Target, an endonuclease: MIVGNRKKYNLVIGIDTGVHTGIATWNVASRKFELIATTSIHKAIMYVQSMFDTHGCKVLVRIEDARLRTWYQSNYKSRDEERKMLQGVGSVKRDAKIWEDFLTDIGIPFEMTHPKNSVTKLNDLSFRKLTKYNKRTSEHSRDAAMLVFGY

Starting binder: QDDEEEEDDEEIFVSAIAYALRKAAREKGEDGASGKFRKVYERNKALAVEMDIDEEEFEEIFRKAKKKVREEEQQ

In silico complex, binder last:
């Protein structure tokens, strides 16, 4: 574990991949969120690019890597439901590759995190109690926030 | 409500611009002060074009970001 390098970042940005991309920016010095939002992958990429242009290498991106998941549901009620679920799994894995390629190409520091280590699916009430964040959130934006909360 | 995304798109851009303006103001001080803010404006206007945001919409977004920063400075 590389523990000693955590303090060199001013901002840590969490990404929850998918059609509705969750994004959250944690300000390390102030210990507050700069943003918790849901948007498209295109706009999330543009936002991350903009923040990196502003801060250089003092930005860290954290993304759950769906490609590391070793289990997914296989008991579907219909053939159509199975097709949609498998397309979703493929889409999230492709999104993870898109993010990795983008961040690597630009040189933005990032960490791909393992799904088993994620705190996910907190409802609005539990999230508000934990973080003291009182603005509107979605499941996706809360999942992104939990990738970075407290760093 | 969690399946709706359209409300957040402007906020993302406003947040990014406000952060850049805050950083420019904090990094001091009068090194052609309007020059640093102009640089933030021009860079983000170019991004707005790439995101298919028209000029009127961008001007509103930038104005909101400047207002957000000014209100924070008065605290």
């Amino acid at each position: 574990m590389i523990v000693g390098n955590r303090k060199k970042y001013n901002l840590v940005i969490g990404i929850d991949t998918g059609v509705h991309t969750g994004i959250a920016t944690w300000n390390v010095a102030s210990r507050k969120f700069e943003l918790i939002a849901t948007t498209s992958i295109h706009k999330a990429i543009m936002y991350v690019q903009s923040m990196f242009d502003t801060h250089g290498c003092k930005v860290l991106v954290r993304i759950e890597d769906a490609r590391l998941r070793t289990w997914y549901q296989s008991n579907y009620k219909s053939r159509d439901e199975e097709r949609k679920m498998l397309q979703g799994v493929g889409s999230v894995k492709r999104d993870a590759k898109i993010w990795e390629d983008f961040l690597t190409d630009i040189g933005i520091p990032f960490e791909m995190t393992h799904p088993k280590n994620s705190v996910t699916k907190l409802n609005d009430l539990s999230f508000r109690k934990l973080t003291k964040y009182n603005k509107r959130t979605s499941e996706h934006s809360r999942d992104a926030a939990m990738l970075v909360f407290g760093y | 409500q969690d399946d709706e995304e359209e409300e957040d798109d402007e906020e993302i851009f406003v947040s990014a611009i406000a952060y850049a303006l805050r950083k420019a103001a904090r990094e001091k001080g009068e090194d052609g002060a309007s020059g640093k803010f102009r640089k933030v404006y021009e860079r983000n206007k170019a991004l707005a074009v790439e995101m298919d945001i028209d000029e009127e919409e961008f001007e509103e977004i930038f104005r909101k970001a400047k207002k957000k920063v000014r209100e924070e400075e008065q605290q």

All structures and binding outcomes here are computational predictions, and none was measured.

## Variant 1: D8Y/R22H

D8Y/R22H was predicted to impair binding severely. In the binder's N-terminal loop, D8 had touched target A37, hydrogen-bonded to the T38 backbone and formed a salt bridge with R136. Binder R22, in helix 1, had paired with target E34. Removing both charges may have been costly, but the variant could not be placed reliably, and the starting binder remained the working design.

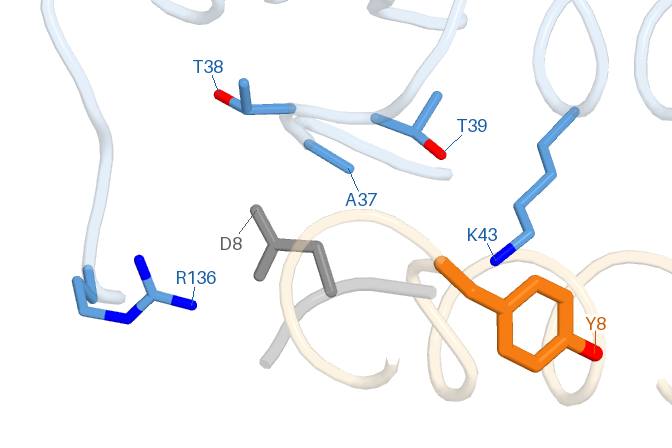
D8Y laid onto the earlier pose near target A37, T38 and R136, with the old side chain gray, the new one orange and target residues blue. The close-ups each come from a single predicted structure, whose polar contacts are dashed; a bond that most other predictions lack is treated as absent in the text.

## Variant 2: D8W/R43S

Predicted binding was greatly impaired by D8W/R43S. Tryptophan put a bulky, uncharged ring where aspartate had met target R136, while serine shortened the helix 2 side chain that had hydrogen-bonded to target T54. No dependable complex emerged. Both aromatic replacements suggested that binder position 8 preferred a small acid, although neither was tested alone.

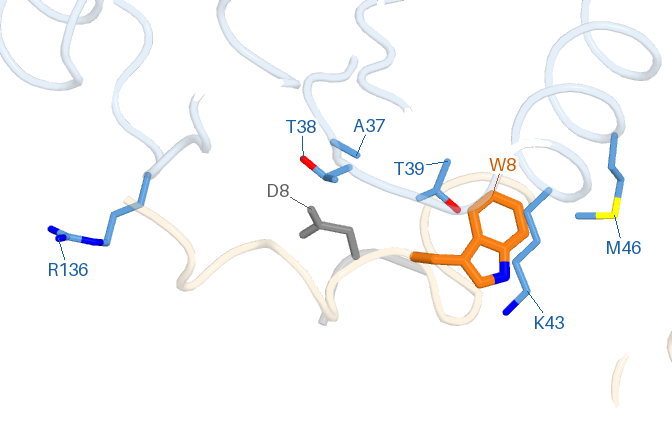
D8W with target A37, T38, T39 and R136.

## Variant 3: E11D/Y19T

E11D/Y19T left predicted binding essentially unchanged and was not kept. In helix 1, the shorter D11 only grazed target L35. Binder T19 still reached target M51, T54 and H55, but lacked the tyrosine's contacts with L11 and E34 and its hydrogen bond to H55. A new hydrogen bond from binder K68 to the target's E34 backbone may have compensated.

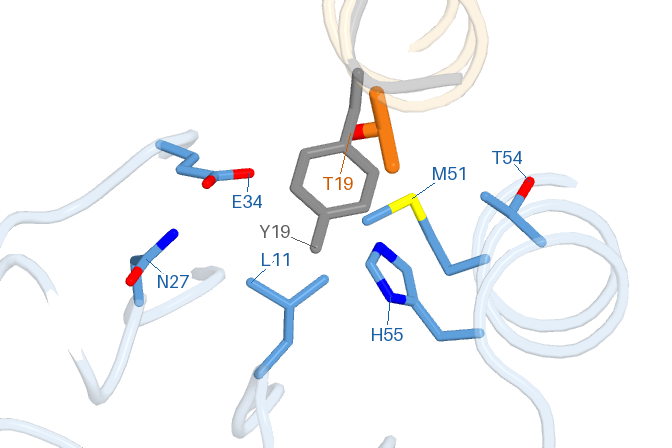
Y19T with target L11, E34, M51, T54 and H55.

## Variant 4: Y19R

On its own, Y19R was predicted to impair binding, and it was discarded. The model gave no trustworthy placement for the arginine. Since threonine had been tolerated, losing the ring seemed an incomplete explanation. More plausibly, a long, charged side chain was a poor match for the partly hydrophobic patch around target L11 and M51.

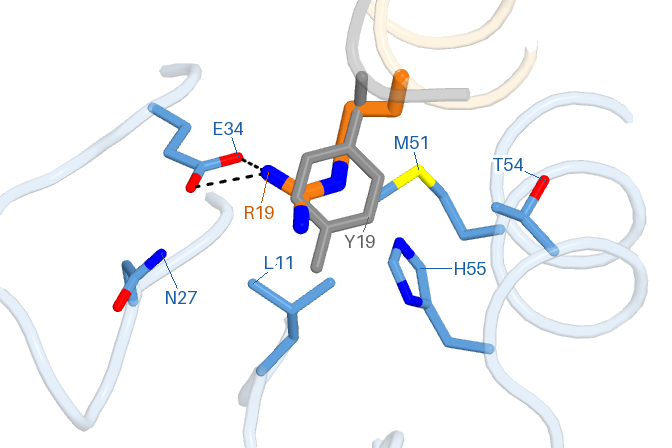
Y19R with target L11, E34, M51, T54 and H55.

## Variant 5: D9Q/A16S

D9Q/A16S was predicted to impair binding sharply. Binder D9, in the N-terminal loop, had hydrogen-bonded to target T39 and paired with K43, while binder A16, in helix 1, had rested against target Y47. Glutamine added length and removed charge, and serine brought a hydroxyl to a nonpolar contact. With the variant's position uncertain, either could have been responsible.

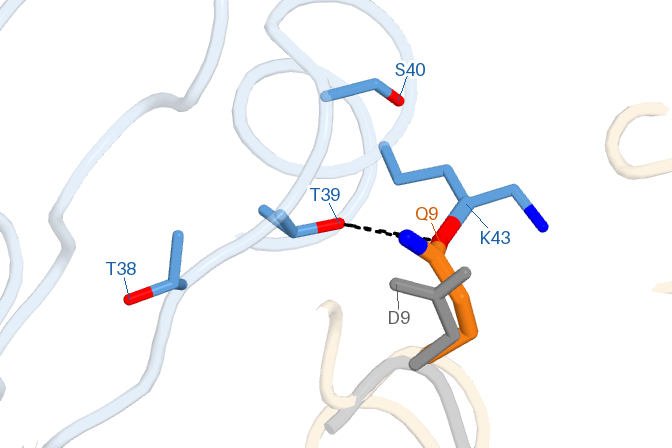
D9Q with target T38, T39, S40 and K43.

## Variant 6: D2P/E50S

With D2P/E50S, predicted binding stayed about level. Proline removed the salt bridge between the binder's N-terminal tip and target R142. In helix 2, serine brushed target M46, whereas glutamate had made no lasting contact. The terminal salt bridge appeared dispensable, as exposed charge pairs on flexible ends often are. Neither change was retained.

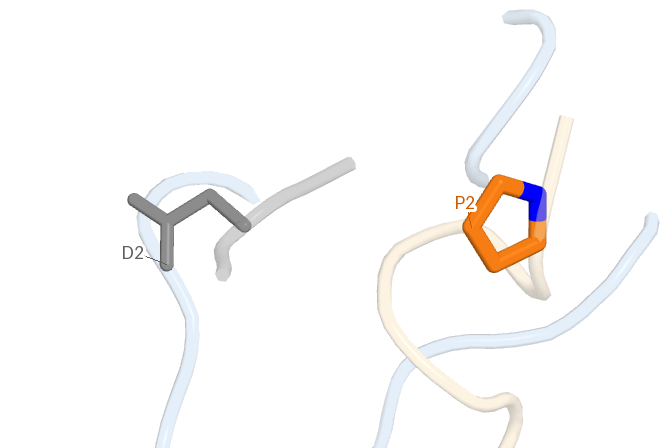
D2P, with the old binder laid onto the new pose and no target residue close enough to draw.

## Variant 7: I12H/K23Q

A large impairment of binding was predicted for I12H/K23Q. In helix 1, I12 had nestled among target L35, A37, T39 and Y47, and binder K23 had lain against target T54 and hydrogen-bonded to its backbone. A polar imidazole probably suited the largely nonpolar site at position 12 poorly. However, no reliable complex was obtained, and K23Q may have contributed.

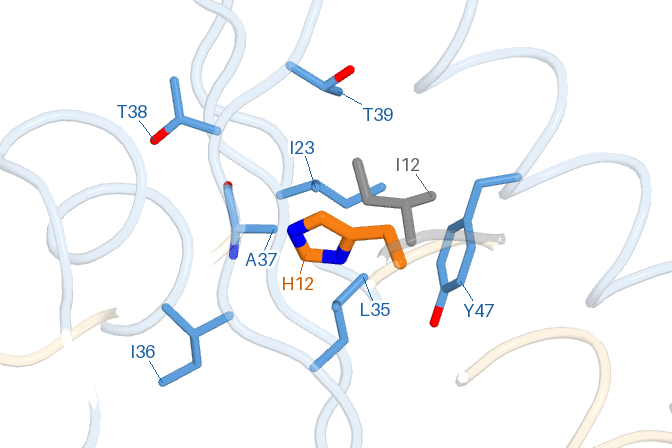
I12H laid onto the earlier pose, with target L35, A37, T39 and Y47.

## Variant 8: M51F

M51F was predicted to improve binding greatly, and it became the working design. The methionine in binder helix 2 had touched target K43 and M46, whereas phenylalanine lay against H42, I45 and M46. Its broad, rigid ring probably covered this face of the target helix better.

Binder A16, A20 and L47 also gained contacts with target M51, T54 and S50, respectively. Binder D8 lost its contacts with target A37 and the T38 backbone, so these were apparently not essential.

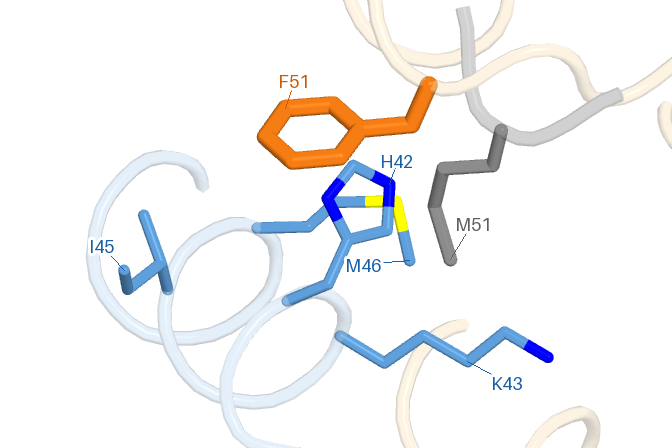
M51F with target H42, K43, I45 and M46.

## Variant 9: E4D/F13I

E4D/F13I was predicted to improve binding, and both changes were carried forward. In the loop, D4 formed a salt bridge with target R136, where glutamate had had no stable partner. In helix 1, I13 kept the phenylalanine's contact with target M46 and added Y47. Binder Y19 also switched its hydrogen bond from target H55 to E34. The gain could have come from charge pairing, a better hydrophobic fit or both.

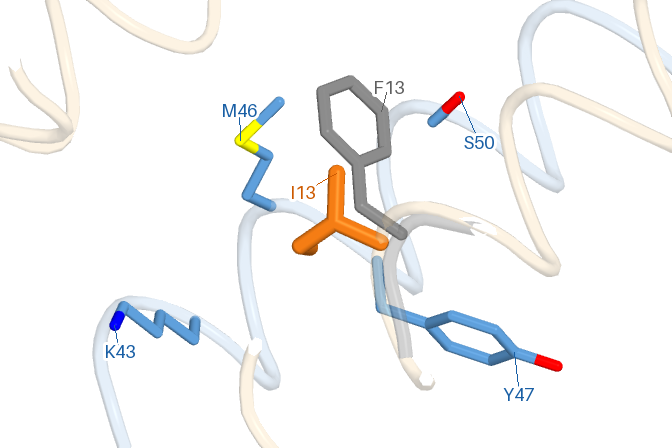
F13I with target K43, M46, Y47 and S50.

## Variant 10: L47A

Predicted binding was heavily impaired by L47A, so the leucine stayed. From binder helix 2 it had spanned target M46, Q49 and S50, and alanine held none of these contacts. Binder I13 also lost touch with target M46 and Y47, and gains elsewhere along helix 1 did not compensate. This isolated change suggested that leucine's nonpolar bulk was a main support of the interface.

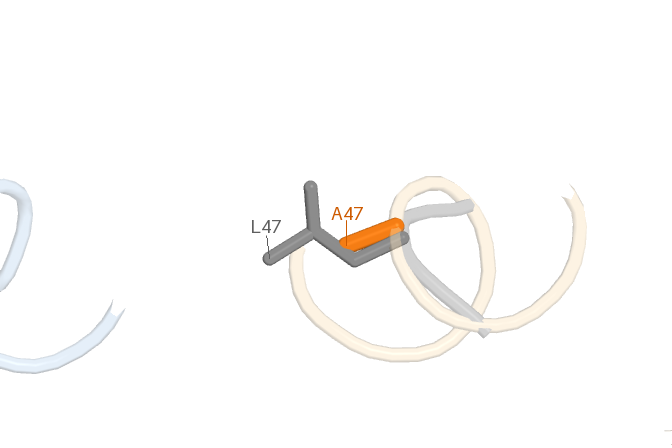
L47A, with the old binder laid onto the new pose and no target residue close enough to draw.

## Variant 11: R43V/E57P

R43V/E57P made little difference to predicted binding and was set aside. Binder R43 had by now paired with target D53, and binder E57, in helix 3, with target K43. Both salt bridges disappeared, and valine only skimmed target S50. The binder shifted, losing its I13 contacts while its S15 engaged target E34 and L35. Neither charge pair seemed indispensable.

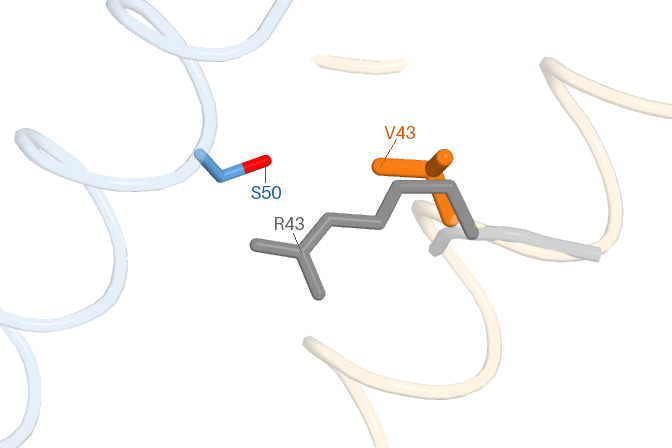
R43V near target S50, with the old binder laid onto the new pose.

## Variant 12: D9N

No appreciable effect on binding was predicted for D9N, and the working design kept its aspartate. Asparagine preserved the hydrogen bond to target T39 and the contact with K43, trading the salt bridge for a hydrogen bond to the S40 backbone. Size and hydrogen bonding therefore seemed more important here than charge. The earlier D9Q/A16S result more likely reflected glutamine's length or the serine.

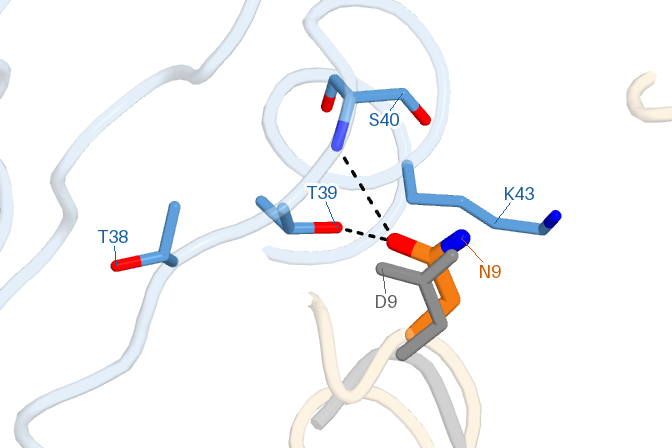
D9N with target T38, T39, S40 and K43.

## Variant 13: E5D

Binding was predicted to hold steady with E5D. The loop glutamate had lightly touched target H20 and H140, and the shorter aspartate settled against H20. The charge was the same, and the closer contact brought no evident benefit, so the change was dropped.

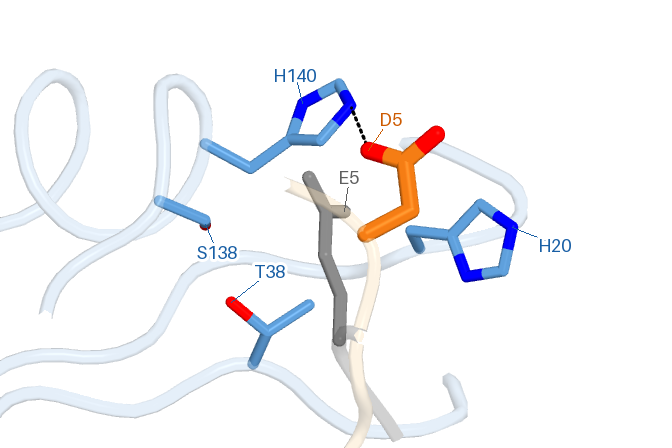
E5D with target H20, T38, S138 and H140.

## Variant 14: I13M/E57A

I13M/E57A was predicted to impair binding markedly and was rejected. Methionine did not maintain the isoleucine's contacts with target M46 and Y47, and alanine could not pair with K43. The binder shifted, separating its A16 from target M51 and its N44 from target S50. Suspicion fell more on the flexible methionine, since the same salt bridge had been expendable in R43V/E57P. Yet that variant had also lost the I13 contacts, so their loss alone was no explanation.

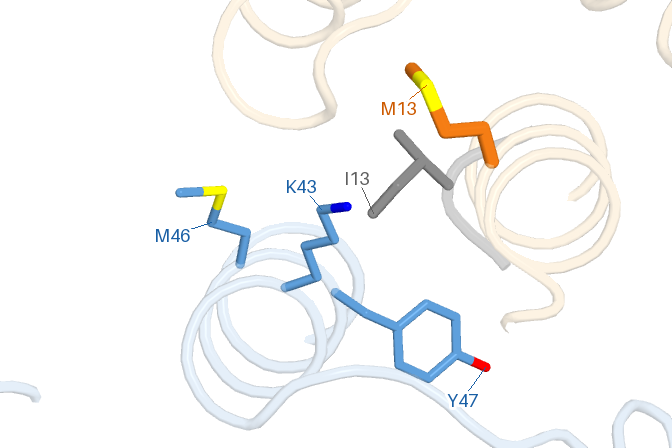
I13M with target K43, M46 and Y47.

## Variant 15: I12M/Y19H

Improved binding was predicted for I12M/Y19H, which became the working design. Binder M12 retained target L35, T39 and Y47, gave up A37, and reached I23, K43 and A44, suggesting that a longer nonpolar chain filled the site more fully. Binder H19 stayed against target L11 and M51 and hydrogen-bonded to both E34 and H55, whereas tyrosine had most recently bonded only to E34. Both changes made chemical sense, but their contributions could not be separated.

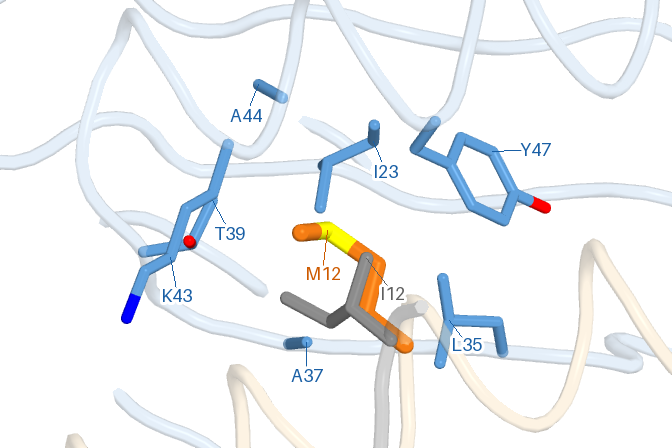
I12M with target I23, L35, A37, T39, K43, A44 and Y47.

## Variant 16: D31S/E55P

D31S/E55P was predicted to improve binding and was adopted. Binder position 31 lay in a loop and position 55 in helix 3, and neither engaged the target consistently before or after. A salt bridge between binder E11 and target K135 was lost. The contacts did not explain the gain, although proline near the start of a helix can help set its shape.

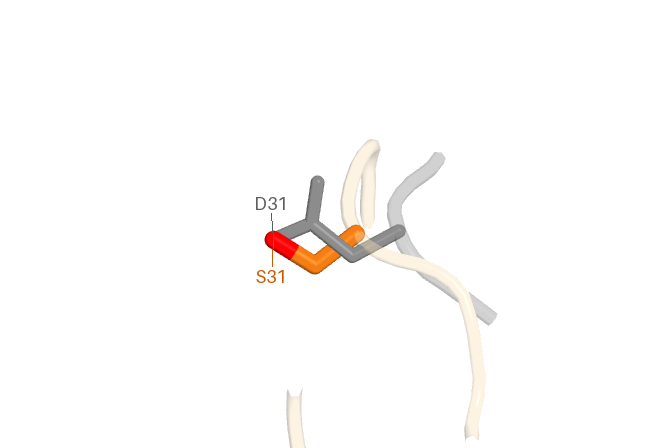
D31S, with no target residue close enough to draw.

## Variant 17: E11D/E50K

For E11D/E50K, the prediction was a steep impairment of binding, and the working design stood. Binder D11 lost the glutamate's faint contact with target L35, while the previously unengaged position 50 formed a salt bridge with target D105. The binder shifted, its A16 and H19 left target M51, and H19 lost its hydrogen bond to target E34. Because E11D had been tolerated in an earlier pairing, the lysine was the likelier cause, perhaps by drawing the binder out of register.

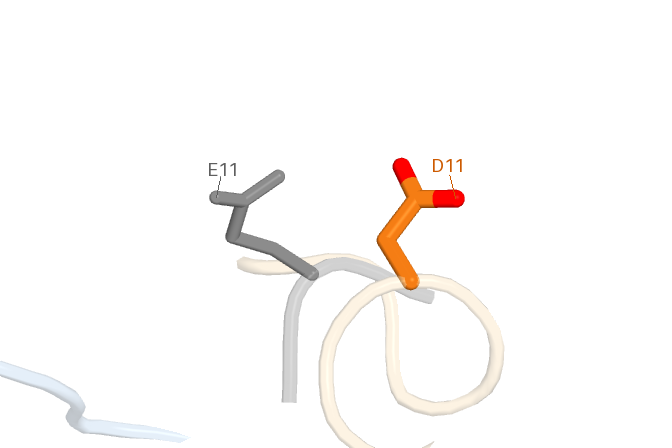
E11D, with no target residue close enough to draw.

## Variant 18: D9N/A18L

Predicted binding was much the same with D9N/A18L, which was not kept. Asparagine again preserved the hydrogen bond to target T39, and binder E7 took over the salt bridge with target K43. Binder position 18, in helix 1, made no sustained contact as either alanine or leucine, so the extra nonpolar surface apparently went unused.

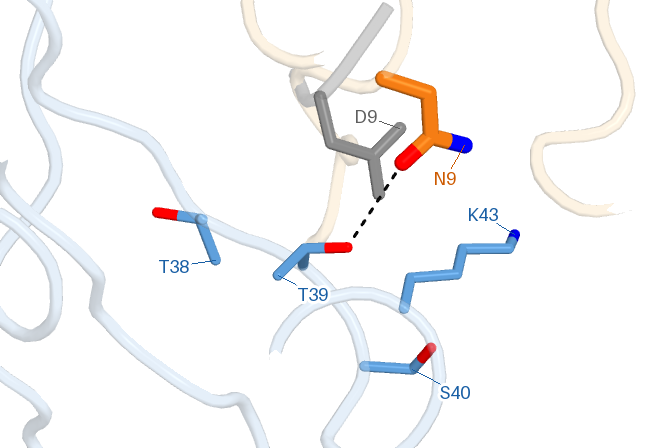
D9N with target T38, T39, S40 and K43.

## What the predictions favored

The best design overall carried E4D/I12M/F13I/Y19H/D31S/M51F/E55P and was predicted to bind far better than the starting binder, with a confidently modelled interface.

Final binder: QDDDEEEDDEEMIVSAIAHALRKAAREKGESGASGKFRKVYERNKALAVEFDIDPEEFEEIFRKAKKKVREEEQQ

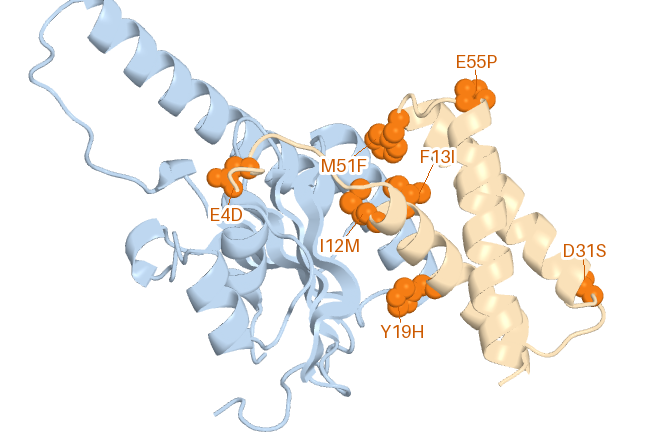
The whole final complex, with the target pale blue, the binder pale orange and side chains that differ from the start as orange spheres.

The predictions favored nonpolar coverage of the target helix running from H42 to H55. The clearest evidence came from single changes in binder helix 2, supporting an aromatic ring at position 51 against target I45 and M46, and leucine at 47 across target M46, Q49 and S50. In helix 1, paired changes supported methionine at 12 between target L35 and Y47, isoleucine at 13 beside M46 and Y47, and a hydrogen-bonding ring at 19 near E34 and H55. Binder A16 remained a small nonpolar contact for target Y47 and M51.

Around this core, the favored design offered an acidic loop, with binder D3, E6 and D8 pairing with target R136. Binder position 9 accepted either aspartate or asparagine as a short hydrogen-bonding partner for target T39. Several individual salt bridges appeared replaceable.

The predictions argued most directly against alanine at binder position 47 and arginine at 19. Less certainly, because each came with a second change, they disfavored aromatics at 8, glutamine at 9, polar residues at 12 or 16, methionine at 13 and lysine at 50. A new salt bridge was not worth pursuing if it disturbed the hydrophobic fit.